Q: The target is methylated-DNA--[protein]-cysteine S-methyltransferase, and the binder is a nanobody. Residues are numbered straight along each chain, not by an antibody scheme.
Target: MQKRKKNLRMRTQGEFSKRRITSFEQKVYEAVKSIPRGETRTYKQIAQAIGRPNAFRAVGTALGKNPDLKKIPCHRVVRSDGKVGGYRFGEKRKRKLLLGEGAVPRED
Starting nanobody: QVQLQESGGGLVQAGGSLRLSCAASGSISRYWSWTWYRQAPGKQREWVATMFNTGSANYASSVEGRFTLSRDNAKNTVYLQMNSLKPEDTAVYYCNLSQGSSQYWGQGTQVTVSS

Predicted complex (target, then binder):
């Protein structure tokens, strides 16, 4: 009885009040955590590193849902064409963060 | 520029263990990720696991809990410990090293798991 009530309460509260991180999203965040300060990786490189090489747009979606900007440096993920790409607080802020880390987004 | 050589494959009975090695001709510490892939006859190449420069790793669901990545930077070698092997793990296993736009591949090592 008590174990069943506790399990139901936890499931209900989790479903209504907090977003669940999918296995795909968790793998994306783990890969992004590994990008050193001063470096960048492309969305395609992240997708490849998690075994889903064609899912680079889904990587971008997962990074837009980033649950902890301090621990998961999604600003270090850029487009393969050299453009900075999207960021929750705008591309100007993303570029400023990269420059402050010594990582210059490639345009050429 | 870096050359990779896999070793440690062989024939093993189901339930057994093997440790694969991927030895690099130069320093591995400059690379972002090391990945193992495998390919069974007549099938597409399948991602197995990736280790990042931080030592953390992601695994395919089919091998999680059974396979473990590790590395020895002094020996420029990455390892894949494969436990509780199953016949469906039979494949040629390939090592891949990635940094920036560069990727490097070994020639593979055969793993055969008999029932």
């Amino acid at each position: 009885m008590q174990k069943r009530k506790k399990n139901l309460r936890m499931r209900t509260q989790g479903e209504f009040s907090k977003r669940r991180i999918t296995s795909f999203e968790q793998k994306v965040y783990e890969a992004v955590k590994s990008i050193p300060r001063g470096e960048t990786r492309t969305y395609k490189q992240i997708a490849q590193a998690i075994g889903r090489p064609n899912a680079f747009r889904a990587v971008g979606t997962a990074l837009g849902k980033n649950p902890d900007l301090k621990k998961i440096p999604c600003h270090r993920v850029v487009r393969s064409d050299g453009k900075v790409g999207g960021y929750r607080f705008g591309e100007k802020r993303k570029r400023k963060l990269l420059l402050g880390e010594g990582a210059v987004p490639r345009e050429d | 520029q870096v050359q990779l050589q896999e070793s440690g494959g062989g024939l093993v009975q189901a339930g057994g263990s093997l440790r694969l090695s991927c030895a690099a001709s130069g320093s591995i510490s400059r690379y972002w990720s090391w990945t193992w892939y495998r390919q069974a006859p007549g099938k597409q190449r399948e991602w197995v696991a990736t280790m990042f420069n931080t030592g953390s790793a992601n695994y395919a669901s089919s091998v999680e809990g059974r396979f473990t990545l590790s590395r020895d930077n002094a020996k420029n070698t990455v390892y894949l410990q494969m436990n509780s092997l199953k016949p469906e793990d039979t494949a040629v296993y390939y090592c891949n090293l990635s940094q920036g736009s560069s990727q490097y591949w070994g020639q593979g090592t055969q793993v055969t798991v008999s029932s």
None of the designs discussed here has been made or tested; every structure and every effect on binding is a computer prediction. Round one makes two substitutions together: Y to F at position 31 in CDR1, and Q to E at position 103 in CDR3. In the starting design, Y31 has no steady contact with the target, and Q103 only grazes the target's Q48. What happens?

A: Predicted affinity increases, so both substitutions are carried forward into a new baseline. The contacts do not say why. F31 still reaches nothing on the target, and E103 shows no steady contact in this model either. Since the two arrive together, neither can be given the credit.

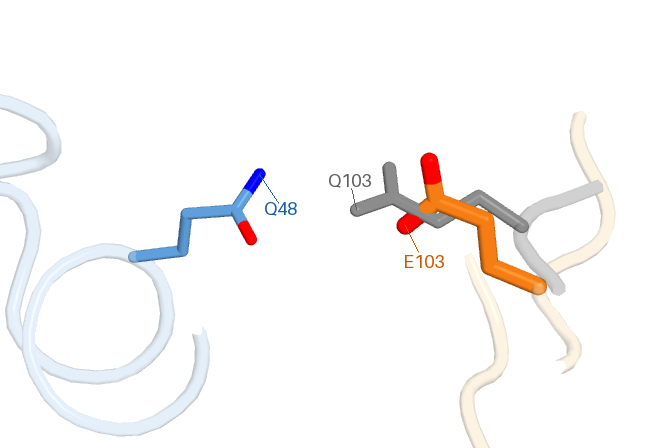
Close-up of Q to E at position 103, with the old side chain in gray, the new one in orange and the target's Q48 in blue. Here and below, any dashes link polar atoms that lie close in one sampled model; some don't hold up in repeat predictions, and the text doesn't count them.

Q: Next is Y to H at position 59, at the end of CDR2. In the baseline, Y59 makes only slight contact with the target's K27. Does histidine change the picture?

A: Hardly. The substitution is predicted to be tolerated, with affinity about level, and the baseline stays as it is. H59 makes a hydrogen bond to K27 through its own backbone, and the binder's S56 now rests against the target's E30. A backbone bond depends little on which side chain is present, which may be why this swap matters so little.

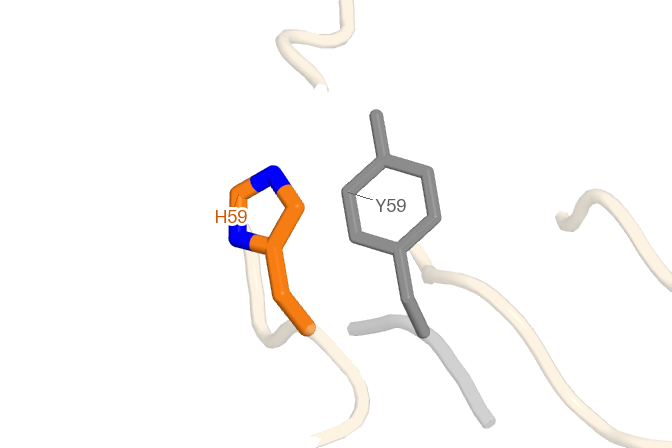
Close-up of Y to H at position 59, where no target residue is close enough to be drawn.

Q: Round three turns to CDR3, with G to Q at position 100. Glycine has no side chain, and G100 uses its backbone to hydrogen-bond the target's Q45. What does a long polar side chain do there?

A: It leaves predicted affinity essentially unchanged, so G100 remains in the baseline. The backbone bond to Q45 is no longer seen, while Q100 lies against the target's E39. One contact replaces another, and the two may roughly cancel.

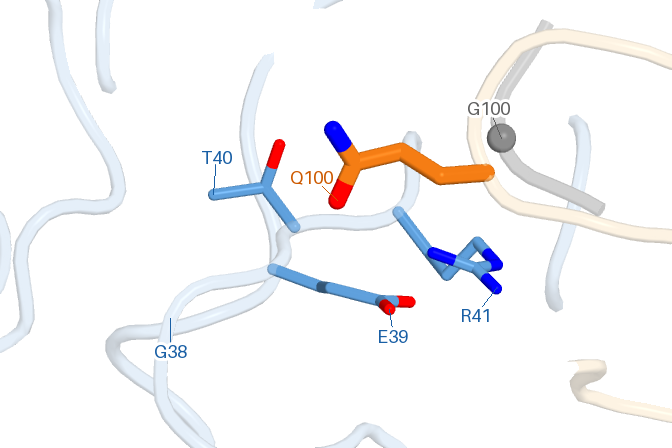
Close-up of G to Q at position 100, with the target's G38, E39, T40 and R41.

Q: Now F to E at position 52, in CDR2. F52 sits against the target's A31, S34 and A49. How does a charged side chain fare in its place?

A: It is computed to be strongly unfavorable, and F52 is kept. The model no longer settles on a trustworthy arrangement of the complex, so there are no new contacts to interpret. A likely reason is that glutamate gives up phenylalanine's nonpolar surface and puts a negative charge beside two alanines, with the target's own acidic E30 nearby.

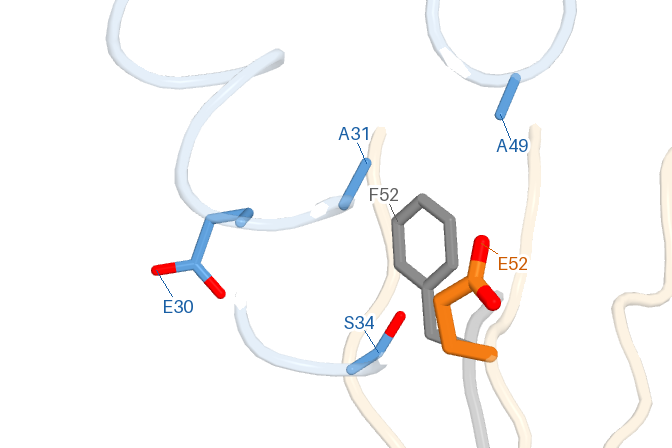
Close-up of F to E at position 52, laid onto the baseline's pose, with the target's E30, A31, S34 and A49.

Q: Suppose position 52 stays nonpolar but loses its aromatic ring: F to I. The residue being replaced still touches A31, S34 and A49 on the target.

A: That too brings a large predicted loss, and the baseline does not move. I52 keeps A31 and A49 but loses S34. Around it, the binder's T50 loses its hydrogen bond to the backbone of A49, T54 comes away from S34, and W47 from I50. Two gains, a hydrogen bond from N53 to S34 and a contact between N58 and I50, do not make up for this. Isoleucine is smaller than phenylalanine and has no flat ring, so it probably fills this site less well.

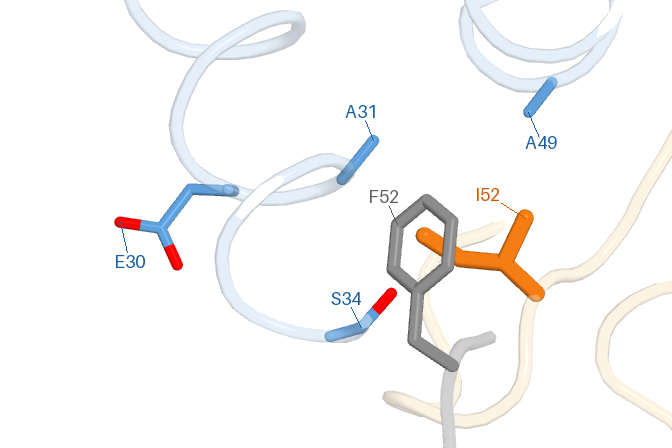
Close-up of F to I at position 52, with the target's E30, A31, S34 and A49.

Q: Two positions along in CDR2, T54 rests on the target's S34. What if it becomes isoleucine, T to I at position 54?

A: Predicted affinity decreases, a plain loss though not among the largest, and T54 stays. I54 still touches S34 and adds K33, while the binder's W47 picks up K27. Against that, N53 loses its hydrogen bond to the backbone of S34. The extra nonpolar surface faces a serine and a charged lysine, which probably repay it poorly.

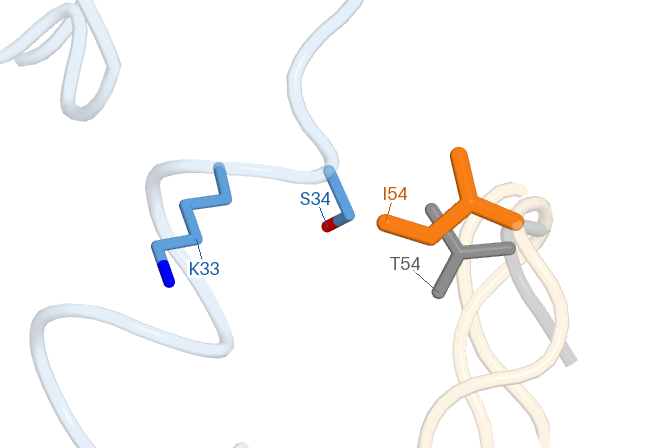
Close-up of T to I at position 54, with the target's K33 and S34.

Q: Round seven is T to Y at position 50, at the start of CDR2. T50 makes a side-chain hydrogen bond to the backbone of the target's A49. Can a much larger residue stand there?

A: Not according to the model: the substitution is predicted to be severely damaging, and T50 is retained. No reliable pose emerges, so the fate of the bond to A49 cannot be read. Tyrosine is far bulkier than threonine, and crowding is the simplest inference.

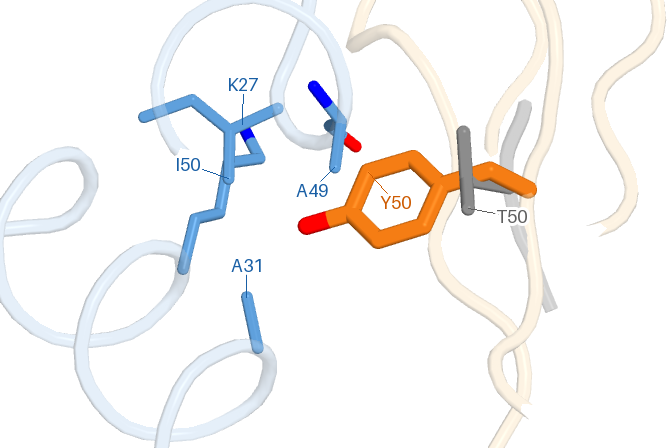
Close-up of T to Y at position 50, laid onto the baseline's pose, with the target's K27, A31, A49 and I50.

Q: Then take the opposite direction at the same position, T to S. Serine keeps the hydroxyl group that threonine uses near A49 and loses only a methyl group.

A: Even so, the predicted loss is large, and the baseline is unchanged. Again the model has no dependable placement for the binder. The missing methyl removes a little nonpolar surface beside A49, but that seems a small cause for so big a drop, and the contacts offer no fuller explanation.

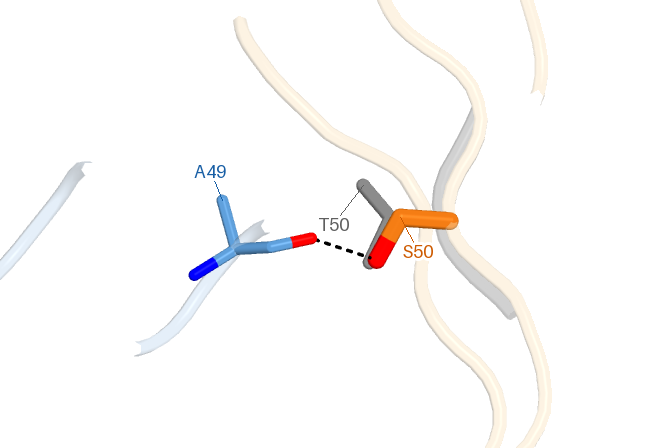
Close-up of T to S at position 50, with the target's A49.

Q: Position 58, late in CDR2, comes next. N58 lies against the target's K27 and hydrogen-bonds its backbone. The substitution is N to R, which brings a positive charge close to both K27 and E30.

A: This is computed to be highly unfavorable, so N58 stays for now. R58 does form a salt bridge with the target's E30, but both contacts with K27 disappear. Placing arginine near a lysine of the same charge may cost more than the salt bridge returns.

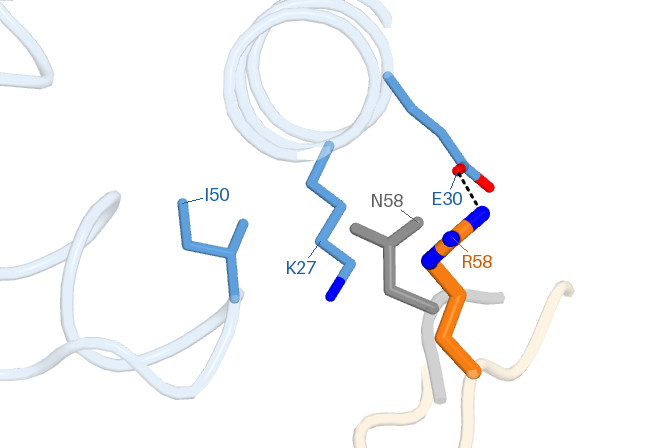
Close-up of N to R at position 58, with the target's K27, E30 and I50.

Q: What about a nonpolar side chain there instead, N to I at position 58? The hydrogen bond from N58 to the backbone of K27 would again be at stake.

A: This one is predicted to be advantageous, and I58 joins the baseline. The hydrogen bond is gone, but I58 rests on K27, E30 and I50 of the target, a broader set of neighbors than asparagine had. Isoleucine against I50 is a match of nonpolar surfaces, which plausibly outweighs the lost polar contact.

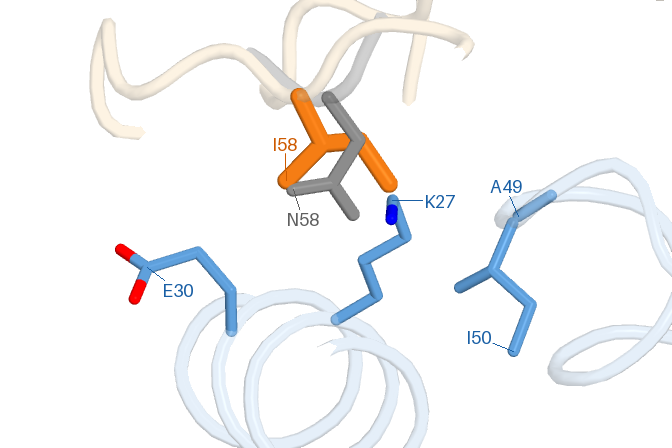
Close-up of N to I at position 58, with the target's K27, E30, A49 and I50.

Q: With I58 in place, round eleven returns to CDR1 for W to Y at position 34. W34 has no steady contact with the target.

A: There is a predicted gain, and Y34 is carried forward. Y34 does not touch the target either, so the interface contacts leave the improvement unexplained. An indirect effect within the nanobody is possible, but nothing here shows one.

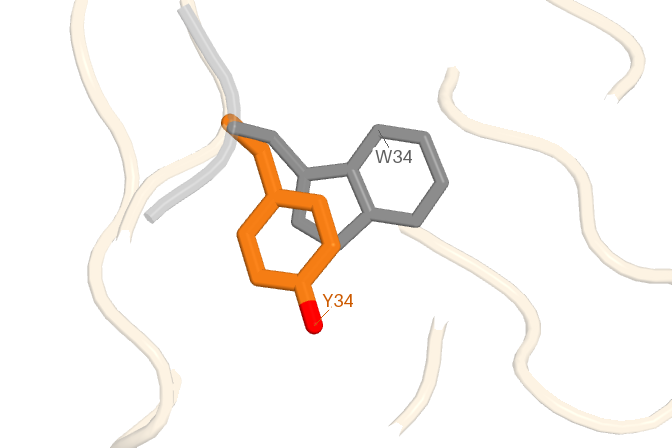
Close-up of W to Y at position 34, where no target residue is close enough to be drawn.

Q: Next, two CDR2 substitutions come as a pair: T to F at position 50 and I to Q at position 58. T50 both touches A49 and hydrogen-bonds its backbone, while I58 covers the target's K27, E30 and I50.

A: Together they produce a large drop in predicted affinity, and neither is kept. The model finds no convincing pose. The pair puts bulk at position 50 and a polar side chain where a nonpolar one faces I50, and either could hurt. This round cannot divide the blame.

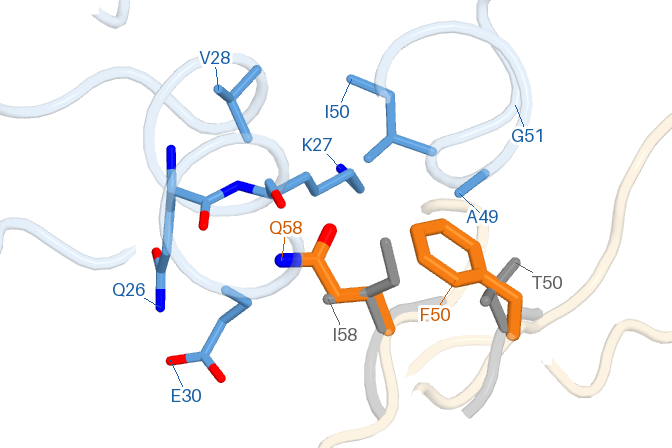
Close-up of T to F at position 50 and I to Q at position 58, laid onto the baseline's pose, with the target's K27, E30, A49 and I50 among the residues drawn.

Q: Back to position 52, where F52 still contacts A31, S34 and A49. The substitution is F to L, another nonpolar side chain without a ring.

A: Predicted affinity falls, clearly but less steeply than with isoleucine, and F52 holds its place. L52 touches A31 and S34 and gains E30, but its contact with A49 is lost. Leucine is nonpolar yet smaller than phenylalanine, so it probably covers the site less completely.

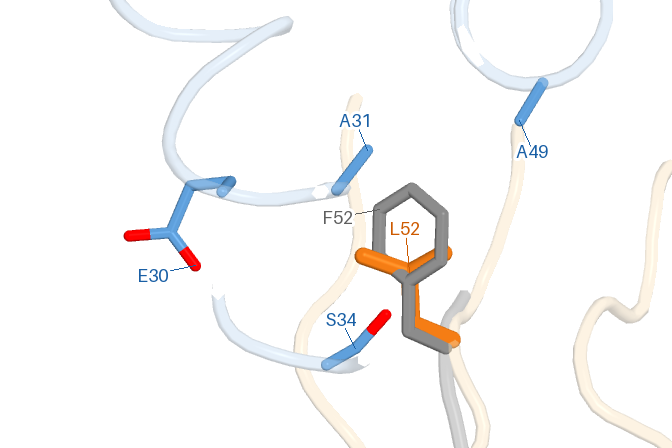
Close-up of F to L at position 52, with the target's E30, A31, S34 and A49.

Q: And I to L at position 58? The two side chains are the same size and differ only in where they branch. I58 sits on K27, E30 and I50.

A: The model treats them as near equals: predicted affinity holds steady, and I58 stays in the baseline. L58 meets the same three target residues. Elsewhere, the binder's Q99 gains a hydrogen bond to E39, and W32 loses its contact with A31. Similar size and similar nonpolar character probably account for the tie.

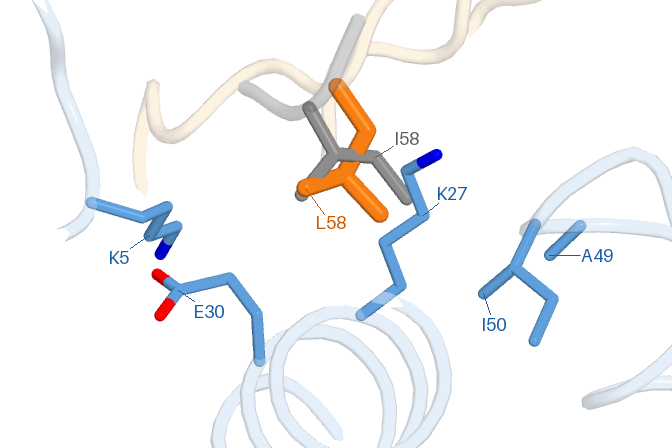
Close-up of I to L at position 58, with the target's K5, K27, E30, A49 and I50.

Q: Round fifteen is E to S at position 103 in CDR3. In the current baseline, E103 hydrogen-bonds the target's Q48.

A: The swap is predicted to be neutral, and E103 is kept. S103 makes no steady contact, so the bond to Q48 vanishes without a visible penalty. That bond probably contributes little to the predicted binding.

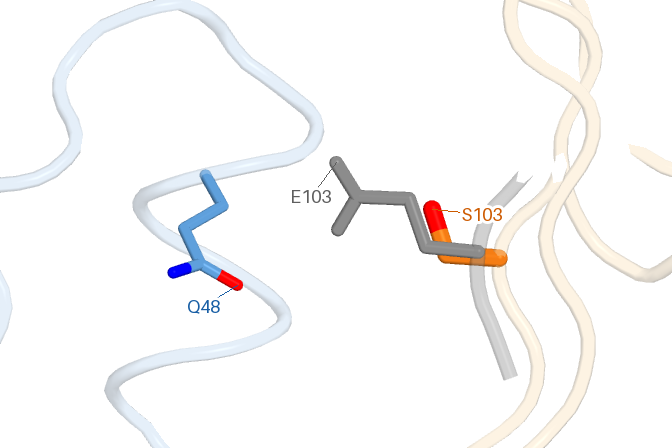
Close-up of E to S at position 103, with the target's Q48.

Q: F to Y at position 52 keeps the aromatic ring and adds a hydroxyl group. Is the ring enough to preserve what F52 does against A31, S34 and A49?

A: Not fully. The substitution is computed to be unfavorable, a plain loss, and the baseline stands. Y52 touches E30, A31 and S34 but no longer A49. The added polar group may suit this partly nonpolar site poorly.

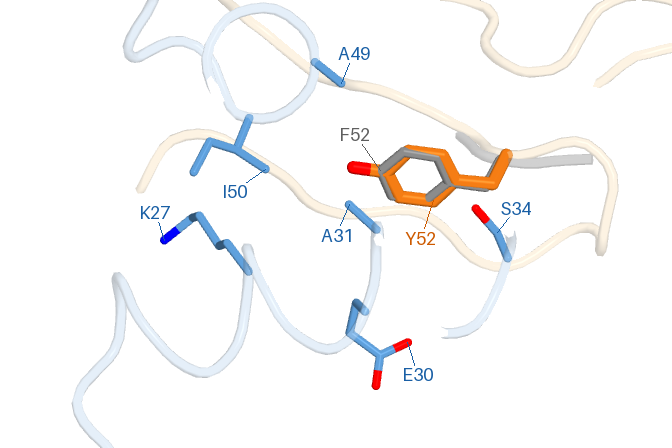
Close-up of F to Y at position 52, with the target's K27, E30, A31, S34, A49 and I50.

Q: Another CDR2 pair follows: T to E at position 50 and N to G at position 53. T50 holds A49 as before, and N53 hydrogen-bonds the backbone of S34 through its side chain.

A: The pair is predicted to be very damaging, and both original residues remain. No credible pose comes out. Glycine has no side chain with which to replace the bond to S34, and glutamate brings charge and size to position 50. How much each contributes cannot be separated.

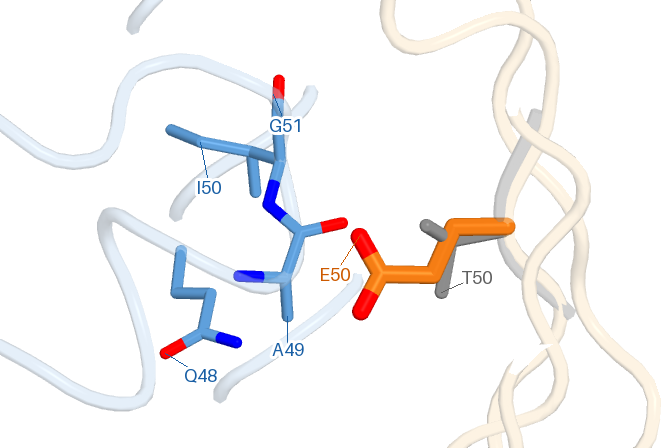
Close-up of T to E at position 50, laid onto the baseline's pose, with the target's Q48, A49, I50 and G51.

Q: In CDR3, S to G at position 102 replaces a residue with no steady contact with the target. Does it register?

A: Barely, if at all. Predicted affinity stays about where it was, and S102 is retained. G102 makes no steady contact either, which fits the flat result.

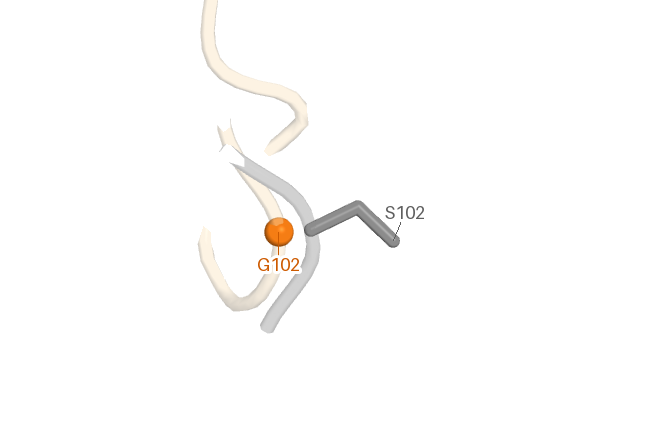
Close-up of S to G at position 102, where no target residue is close enough to be drawn.

Q: That is the last round. Which design stands at the end?

A: The baseline set in round eleven, which carries four changes from the start: Y31F, W34Y, N58I and Q103E.
Final nanobody: QVQLQESGGGLVQAGGSLRLSCAASGSISRFWSYTWYRQAPGKQREWVATMFNTGSAIYASSVEGRFTLSRDNAKNTVYLQMNSLKPEDTAVYYCNLSQGSSEYWGQGTQVTVSS
Its predicted affinity is far higher than the starting design's, and its modelled interface is confident. CDR2 supplies most of the contacts, helped by W32, which touches A31, S34, R41, I46 and A49 of the target, and by W47, which touches K27, I50 and G51.

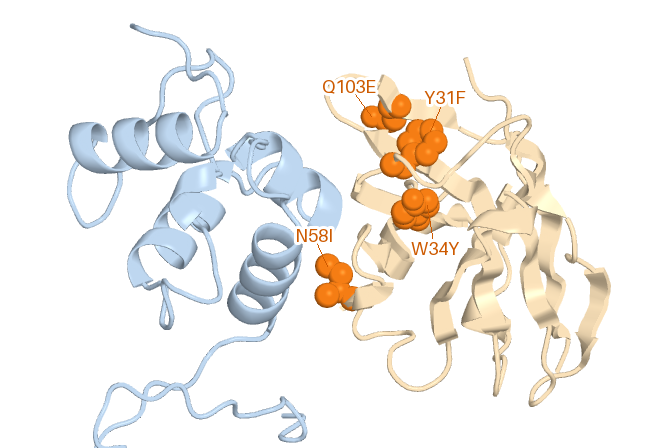
The whole final complex, with the target in pale blue, the binder in pale orange and the side chains that differ from the start as orange spheres.

Q: What, then, does this target want from a binder?

A: The predictions favor a CDR2 that fits closely over the target's A31, S34, A49 and I50. Position 52 wants phenylalanine: isoleucine and leucine lack the ring, tyrosine adds a hydroxyl, glutamate adds charge, and all four are predicted to bind less well. Position 50 wants threonine. Serine and tyrosine each fail there alone; phenylalanine and glutamate appear only in damaging pairs, so the case against them is less certain.

Position 58 favors a medium-sized nonpolar side chain facing I50. Isoleucine and leucine are about equal, asparagine is weaker, and arginine is much worse despite its salt bridge with E30. Glutamine was seen only alongside a change at position 50, so its own effect is unknown. At position 54, threonine is favored over isoleucine. N53 is best left alone for its bond to S34, though its only test came in a pair.

Other positions give more freedom. Positions 59, 100, 102 and 103 each accept a substitution with little predicted change, so they are poor places to expect large gains from similar swaps. W34Y helps without touching the target, as does the pair Y31F and Q103E without any steady new contact, so contacts alone do not reveal every useful change. W32 and W47 make broad contacts but were never varied, so their importance is an inference. Above all, the predictions advise against putting charge at position 52, changing threonine at position 50, or trading a close nonpolar fit at position 58 for a single salt bridge.